User: The target is a MarR family DNA-binding transcriptional regulator from Betaproteobacteria.

Target sequence: MPDTPVSSDLRASMEAFFHAYMAFTAKPDEMLARRGLARVHHRILFFVAHTPGLSVKALLAALGVTKQAINIPLRQLMEMGLVEARAAEHDKRVKELTLTIEGRKLEESLHREQAKLLLAAFAGAGKDAHQGWLDVNLRLASHAK

Starting minibinder: QSAAELKAEFWRLFEELMEINEVIQERLAAFEAAAGADYDADNDDVQDPYYDYAYQEELANEYNRIWLEMHRVHREYAELVIIPRYQ

The two are predicted to dock like this:
Amino acid sequence: MPDTPVSSDLRASMEAFFHAYMAFTAKPDEMLARRGLARVHHRILFFVAHTPGLSVKALLAALGVTKQAINIPLRQLMEMGLVEARAAEHDKRVKELTLTIEGRKLEESLHREQAKLLLAAFAGAGKDAHQGWLDVNLRLASHAK
Amino acid sequence: QSAAELKAEFWRLFEELMEINEVIQERLAAFEAAAGADYDADNDDVQDPYYDYAYQEELANEYNRIWLEMHRVHREYAELVIIPRYQ
């Protein structure tokens, strides 16, 4: 039988998770706001960085949104020279997305700020904190749809 | 401003954010219903005549303004409650 007691004190754990999320996005959102960009632009940059040549349709599927939800943010990123599109080799009507050099620099700087936060938190919380954080978050993610 | 006041302000801003998001989602759903199955996202850079892009941008800007204010309020809260605990 499981020996883990049900605890009403999990509210503190849930509240801490929420505060951590706010801290995790605070600096990236400030950096984005200076350029007139928002959370949605970071999400686009992230997916294009991890899947070079991603089609617009595939990006919409990855984000779980319609073209109308990202049409303006995507155009803004292209106009700023952060994302570029080229016609697919096998179907010239399909646009494939990649980060430019400047887009990659921005995405990497956003990643670096979040990495700084995590490394400082792990250092302050002790040697096993990173592995514990990873294990818990991967278990939580396995229930996401 | 006290920690309790900041927490209350944060949740008030969250409620406003959810109200704006609901309007955004209702408009997107209406577009999807009107556009039908022949819509091809990969092949269309032309503005959709059934979608008010200026109003969509206005809603997105208001959403983001509130989101950034939520971050400001949360930062002030953290400086009172969370950060002193770990110095």

All structures and effects here are computed predictions, unconfirmed by experiment.

Is the binder swap Asp44Trp neutral as far as binding goes?

Model: No, it is predicted to be highly beneficial, and this variant becomes the reference, the design that further swaps build on. Asp44, in a binder loop, only grazes the target's Lys67. Tryptophan lies against target Val56, Asn71, Leu74, Arg75 and Met78, and its backbone hydrogen-bonds to Asn71. Covering this largely nonpolar patch with a broad ring probably explains the gain.

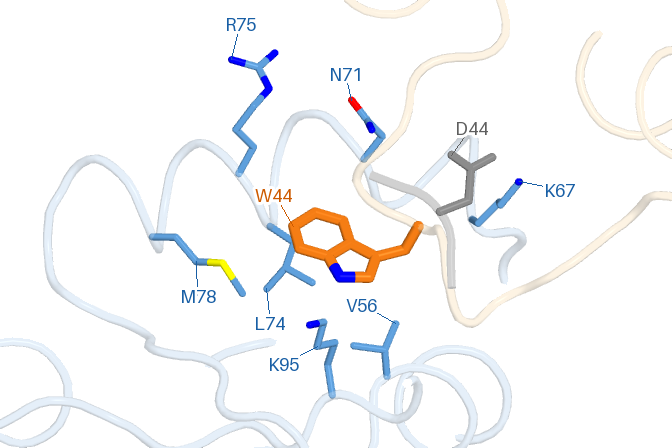
Asp44Trp, with the old binder laid onto the new pose: old side chain gray, new one orange, and target residues including Val56, Asn71, Leu74, Arg75 and Met78 blue. Here and below, any dashes link polar atoms that lie close in one sampled model; the text follows the consensus of the predictions, so the two can differ.

User: Assume Gln47Tyr is introduced. Is binding predicted to drop?

Model: Yes, it is predicted to drop. The loop's Gln47 hydrogen-bonds to target Asn71, whereas tyrosine leans on target Arg75, and binder Trp44 stops packing against Asn71. Binder Asp48 gains polar links to target Lys67 and Gln68, but these apparently do not compensate.

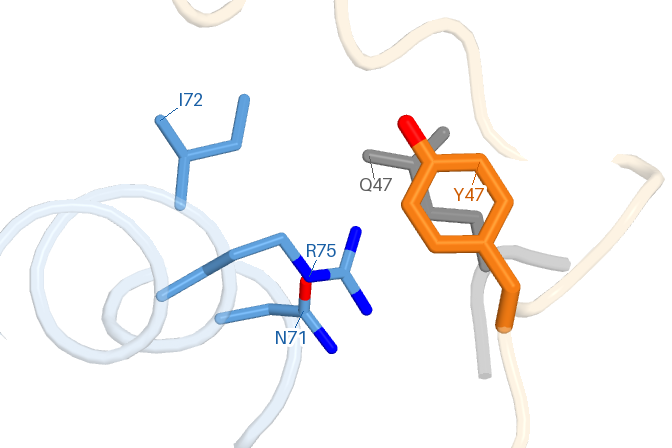
Gln47Tyr beside target Asn71, Ile72 and Arg75.

User: Does the Glu57Leu variant hold the target more tightly?

Model: Seemingly not; its predicted grip loosens. At this site in the binder's second helix, either side chain rests on target Ile72. The loss may be indirect, since binder Asn43 gives up its hydrogen bond to target Lys67 and binder Gln47 its packing against target Asn71.

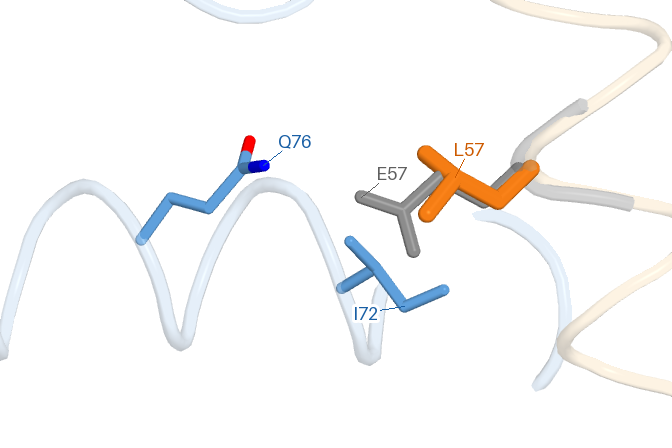
Glu57Leu with target Ile72 and Gln76.

User: Is Glu32Asp a neutral change?

Model: Yes, it is predicted to be neutral, so the reference keeps glutamate. This first-helix residue only brushes target Thr66, and aspartate brushes Thr66 and Gln68. Shortening so peripheral a side chain while keeping its charge probably disturbs little.

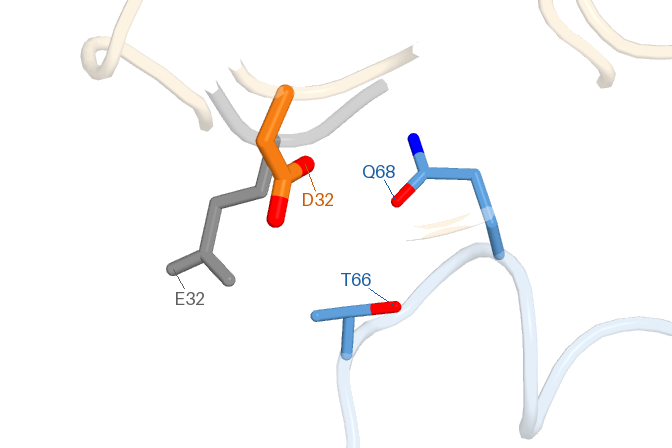
Glu32Asp near target Thr66 and Gln68.

User: With Asp45Leu, is binding expected to fall?

Model: Yes, it is expected to fall. The loop's Asp45 has only slight contact with target Asn71. Leucine makes a backbone hydrogen bond to target Arg75 but finds no packing for its greasy side chain. Binder Trp44 also loses its packing on Asn71, and binder Asp42 on target Arg93, suggesting that the loop settles less favorably.

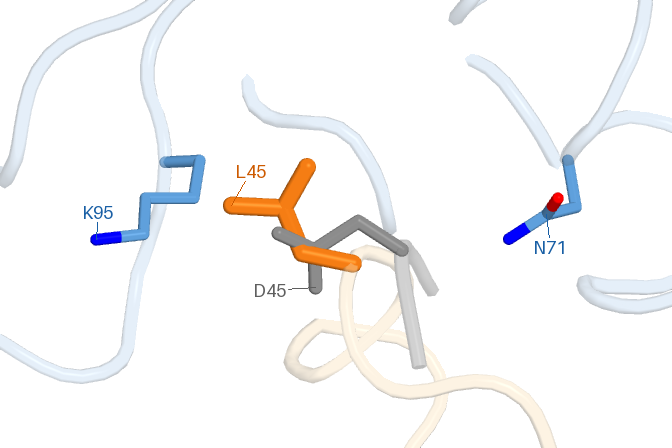
Asp45Leu with target Asn71 and Lys95.

User: Does Phe14Tyr tighten the hold?

Model: Seemingly not; the modelled grip stays similar. Neither ring at this first-helix position keeps a lasting contact with the target, so the added hydroxyl appears to have no partner there.

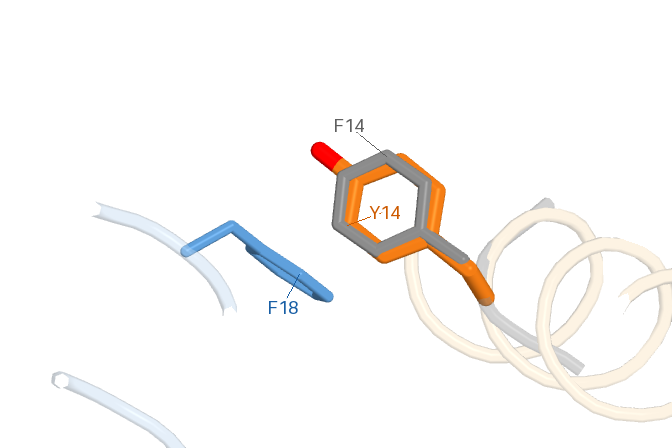
Phe14Tyr with target Phe18.

User: Is the binder swap Arg75Lys neutral?

Model: Yes, by prediction. Neither basic side chain engages the target consistently from this spot in the second helix. The hydrogen bond from binder Asn43 to target Lys67 disappears here too, which suggests that losing it alone costs little.

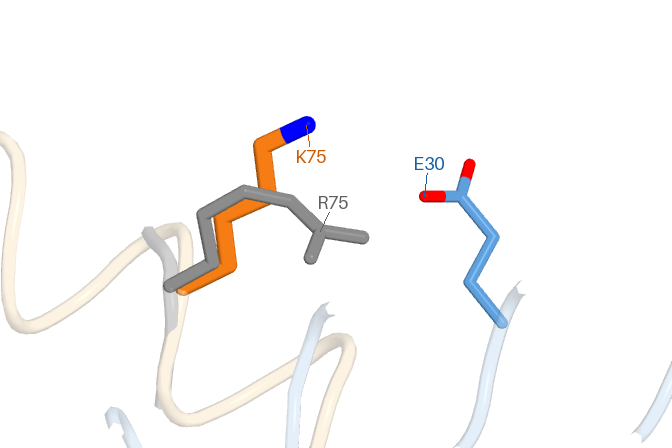
The binder's Arg75Lys with target Glu30.

User: Suppose Phe31Gln is made. Does predicted binding drop?

Model: Yes, the prediction is for weaker binding. Both side chains reach from the first helix to target Gln68, though binder Gln47 loses its packing against target Asn71. A polar amide may be poorly suited to a site where it gains no hydrogen bond to the target.

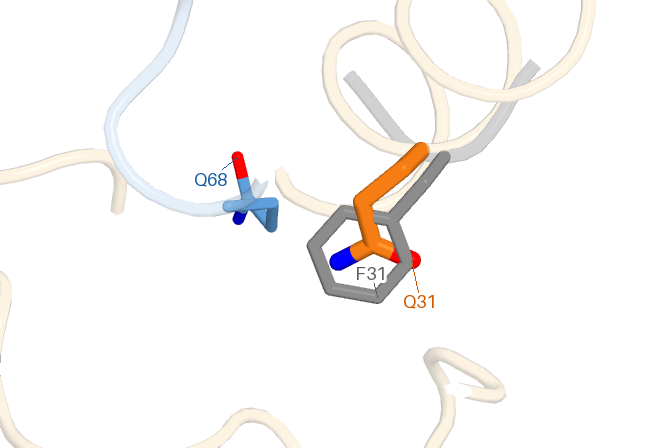
Phe31Gln beside target Gln68.

User: Does the Met70Phe variant grip more firmly?

Model: Apparently not; its computed grip is about the same. Met70, in the second helix, skims target Phe18 and Met22, and phenylalanine presses against both. However, binder Phe10 and Trp67 lose their packing on Met22, and binder His71 on target Asp29, so the ring seems to trade existing contacts for new ones.

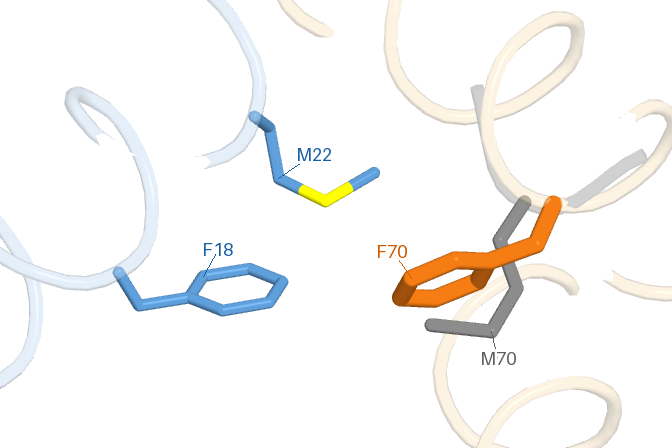
Met70Phe with target Phe18 and Met22.

User: Is His74Met neutral for binding?

Model: No, it is predicted to be severely detrimental. His74, in the second helix, sits against target His19 and Met22 and hydrogen-bonds to His19. Methionine preserves the packing but loses that bond, and binder His71 loses its bond to target Thr25. Filling the space is probably insufficient without the polar pairing.

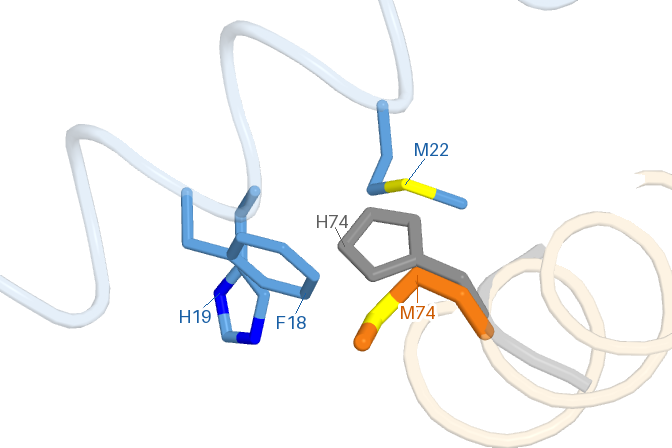
His74Met with target Phe18, His19 and Met22.

User: If Tyr51Arg is introduced, is binding predicted to weaken?

Model: Yes, it is predicted to weaken. The loop's Tyr51 rests on target Gln68, while arginine finds no stable partner. Other contacts shift in both directions, but a flexible, charged chain plausibly makes a poor substitute for a flat ring here.

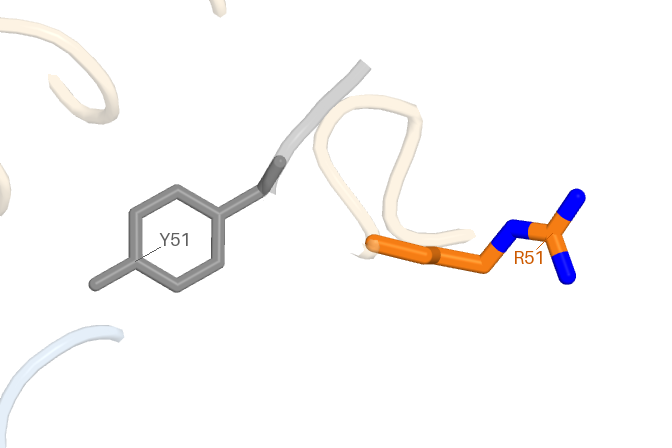
Tyr51Arg, with the old binder laid onto the new pose and no target residue close enough to draw.

User: Does Phe10Met hold on more tightly?

Model: Seemingly yes; predicted binding improves, and this variant becomes the reference. Phe10, in the first helix, lies against target Phe18 and Met22, whereas methionine has no persistent target contact in this variant. Binder Met70 now settles onto Met22, and binder Trp11 leaves Phe18. Relief of crowding is possible, but the contacts do not clearly explain the gain.

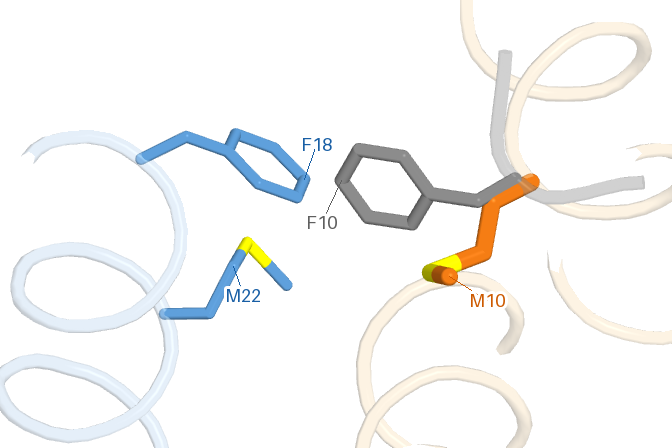
Phe10Met with target Phe18 and Met22.

User: Is Ala41Pro a neutral swap?

Model: Yes, it is computed to be neutral, and alanine stays. The loop's Ala41 touches target Lys57, while proline only skirts target Leu60 and Lys67. Binder Asp42 takes up packing against Lys57, which may even things out.

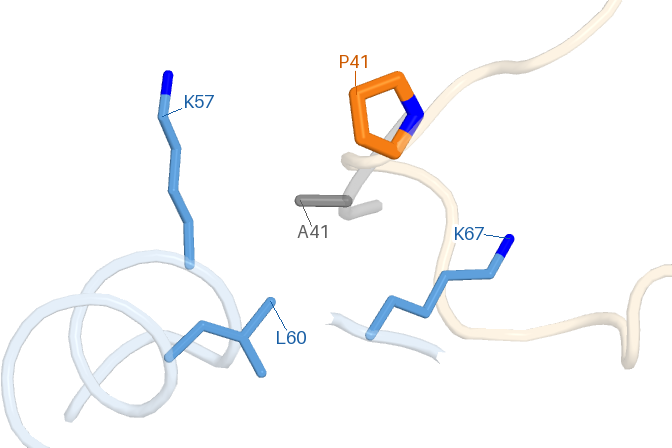
Ala41Pro near target Lys57, Leu60 and Lys67.

User: Assume His71Trp is made. Is binding expected to drop?

Model: Yes, it is expected to drop sharply. From the second helix, His71 nestles among target Met22, Thr25, Ala26 and Asp29, hydrogen-bonding to Thr25 and Asp29. Tryptophan retains only the packing on Met22 and Ala26. Histidine's compact ring, with a nitrogen on either side, probably bridges these polar partners in a way the bulkier ring cannot.

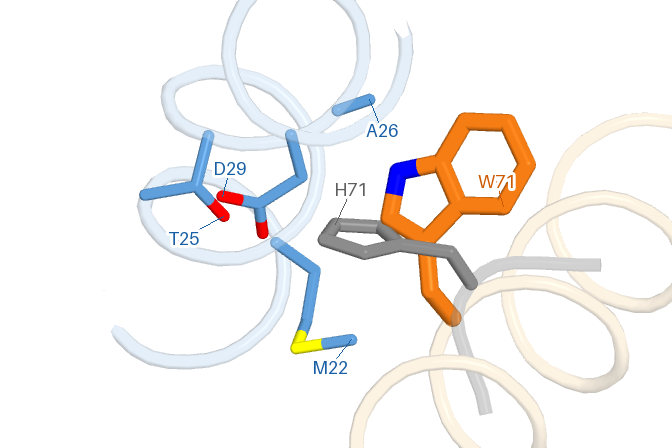
His71Trp with target Met22, Thr25, Ala26 and Asp29.

User: Does the Asn64Val variant bind more tightly?

Model: Seemingly not; its predicted hold is similar. Both residues meet target Ala38 from the second helix, so the amide appears dispensable. Binder Trp67 loses contact with target Arg39, and binder His71 its bond to target Thr25, without evident net cost.

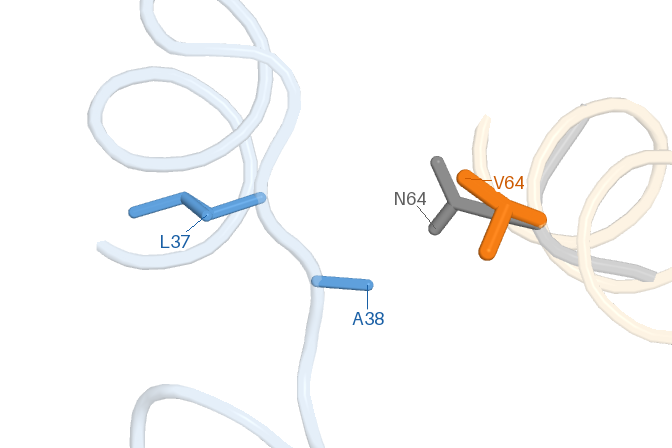
Asn64Val beside target Leu37 and Ala38.

User: Is Phe31Ala neutral as far as binding goes?

Model: No, it is predicted to be beneficial, and it joins the reference. Alanine still reaches target Gln68 from the first helix. In the binder's loop, Tyr39 gains packing on target Thr66, Asp40 a salt bridge to target Arg93, and Asn43 a backbone hydrogen bond to target Lys67. Since glutamine here fares worse than phenylalanine, removing the ring is not enough; a small nonpolar residue may give the loop room to settle.

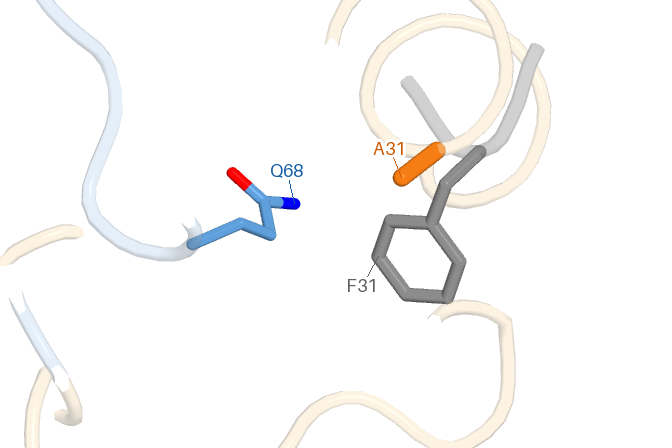
Phe31Ala beside target Gln68.

User: With Glu57Val, is binding predicted to fall?

Model: No, it is predicted to stay level, and glutamate remains. Valine keeps the second helix's contact with target Ile72, though binder Gln56 loses its bond to the backbone of target Gln68. The contacts do not explain why valine is tolerated when leucine is not; both the side-chain shape and the reference differ.

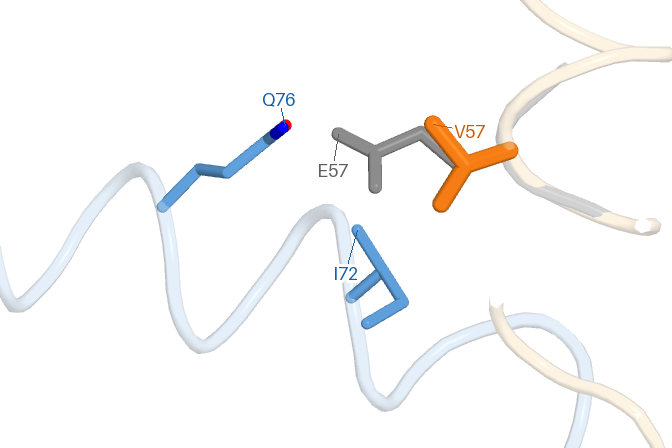
Glu57Val with target Ile72 and Gln76.

User: Does Leu28Gly strengthen the grip?

Model: Seemingly not; the modelled grip is much the same, so leucine stays. Leu28, in the first helix, lies against target Gln68 and Ala69, while glycine scarcely reaches target Thr66. Binder Glu32 and Tyr39 also lose their packing on Thr66, suggesting that these contacts contribute little.

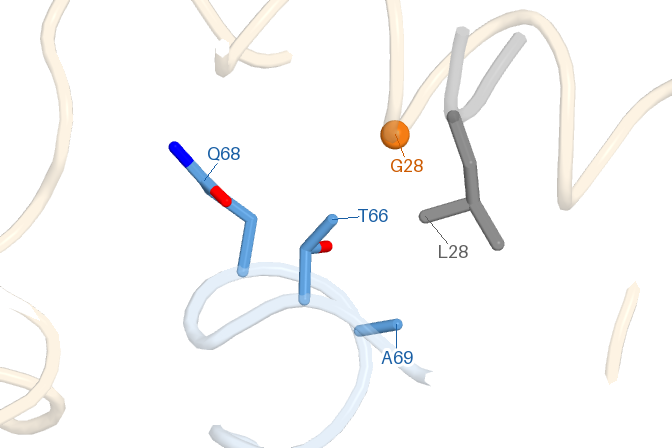
Leu28Gly near target Thr66, Gln68 and Ala69.

User: Which variant ranks highest overall?

Model: Phe10Met/Phe31Ala/Asp44Trp, which is predicted to bind far better than the start and has a confidently modelled interface.

Its sequence: QSAAELKAEMWRLFEELMEINEVIQERLAAAEAAAGADYDADNWDVQDPYYDYAYQEELANEYNRIWLEMHRVHREYAELVIIPRYQ

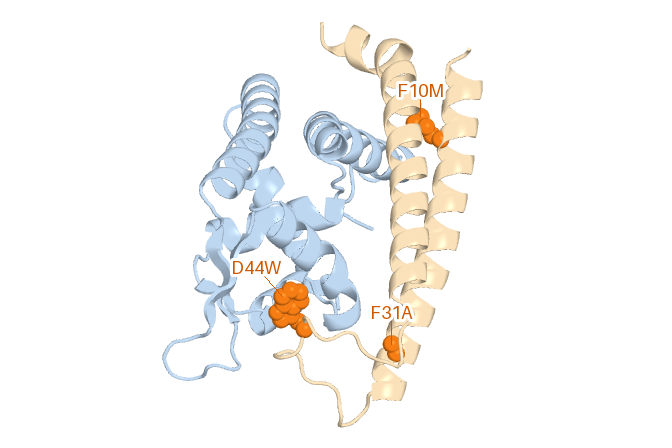
The whole complex, with the target pale blue, the binder pale orange and the Phe10Met/Phe31Ala/Asp44Trp side chains as orange spheres.

User: What does this target want from a binder?

Model: The predictions favor a nonpolar anchor in the binder's loop and a polar one on its second helix. In the loop, Trp44 supplies a large aromatic face for the target patch around Val56, Leu74 and Met78. On the helix, His71 hydrogen-bonds to target Thr25 and Asp29, and His74 to target His19. Replacing either histidine with a residue that only packs brings the largest predicted losses.

Elsewhere in the binder's loop, the predictions favor Gln47 bonding to target Asn71, Tyr51 resting on target Gln68, and aspartate at 45. In the first helix they prefer less bulk than phenylalanine: alanine at 31, and methionine at 10, which touches target Phe18 in the final complex.

They disfavor glutamine at binder position 31, leucine at 45 or 57, tyrosine at 47 and arginine at 51. The swaps tried at 14, 28, 32, 41, 64, 70 and 75 make little predicted difference, even where packing is added or removed, so a visible contact alone is a poor guide to a position's importance.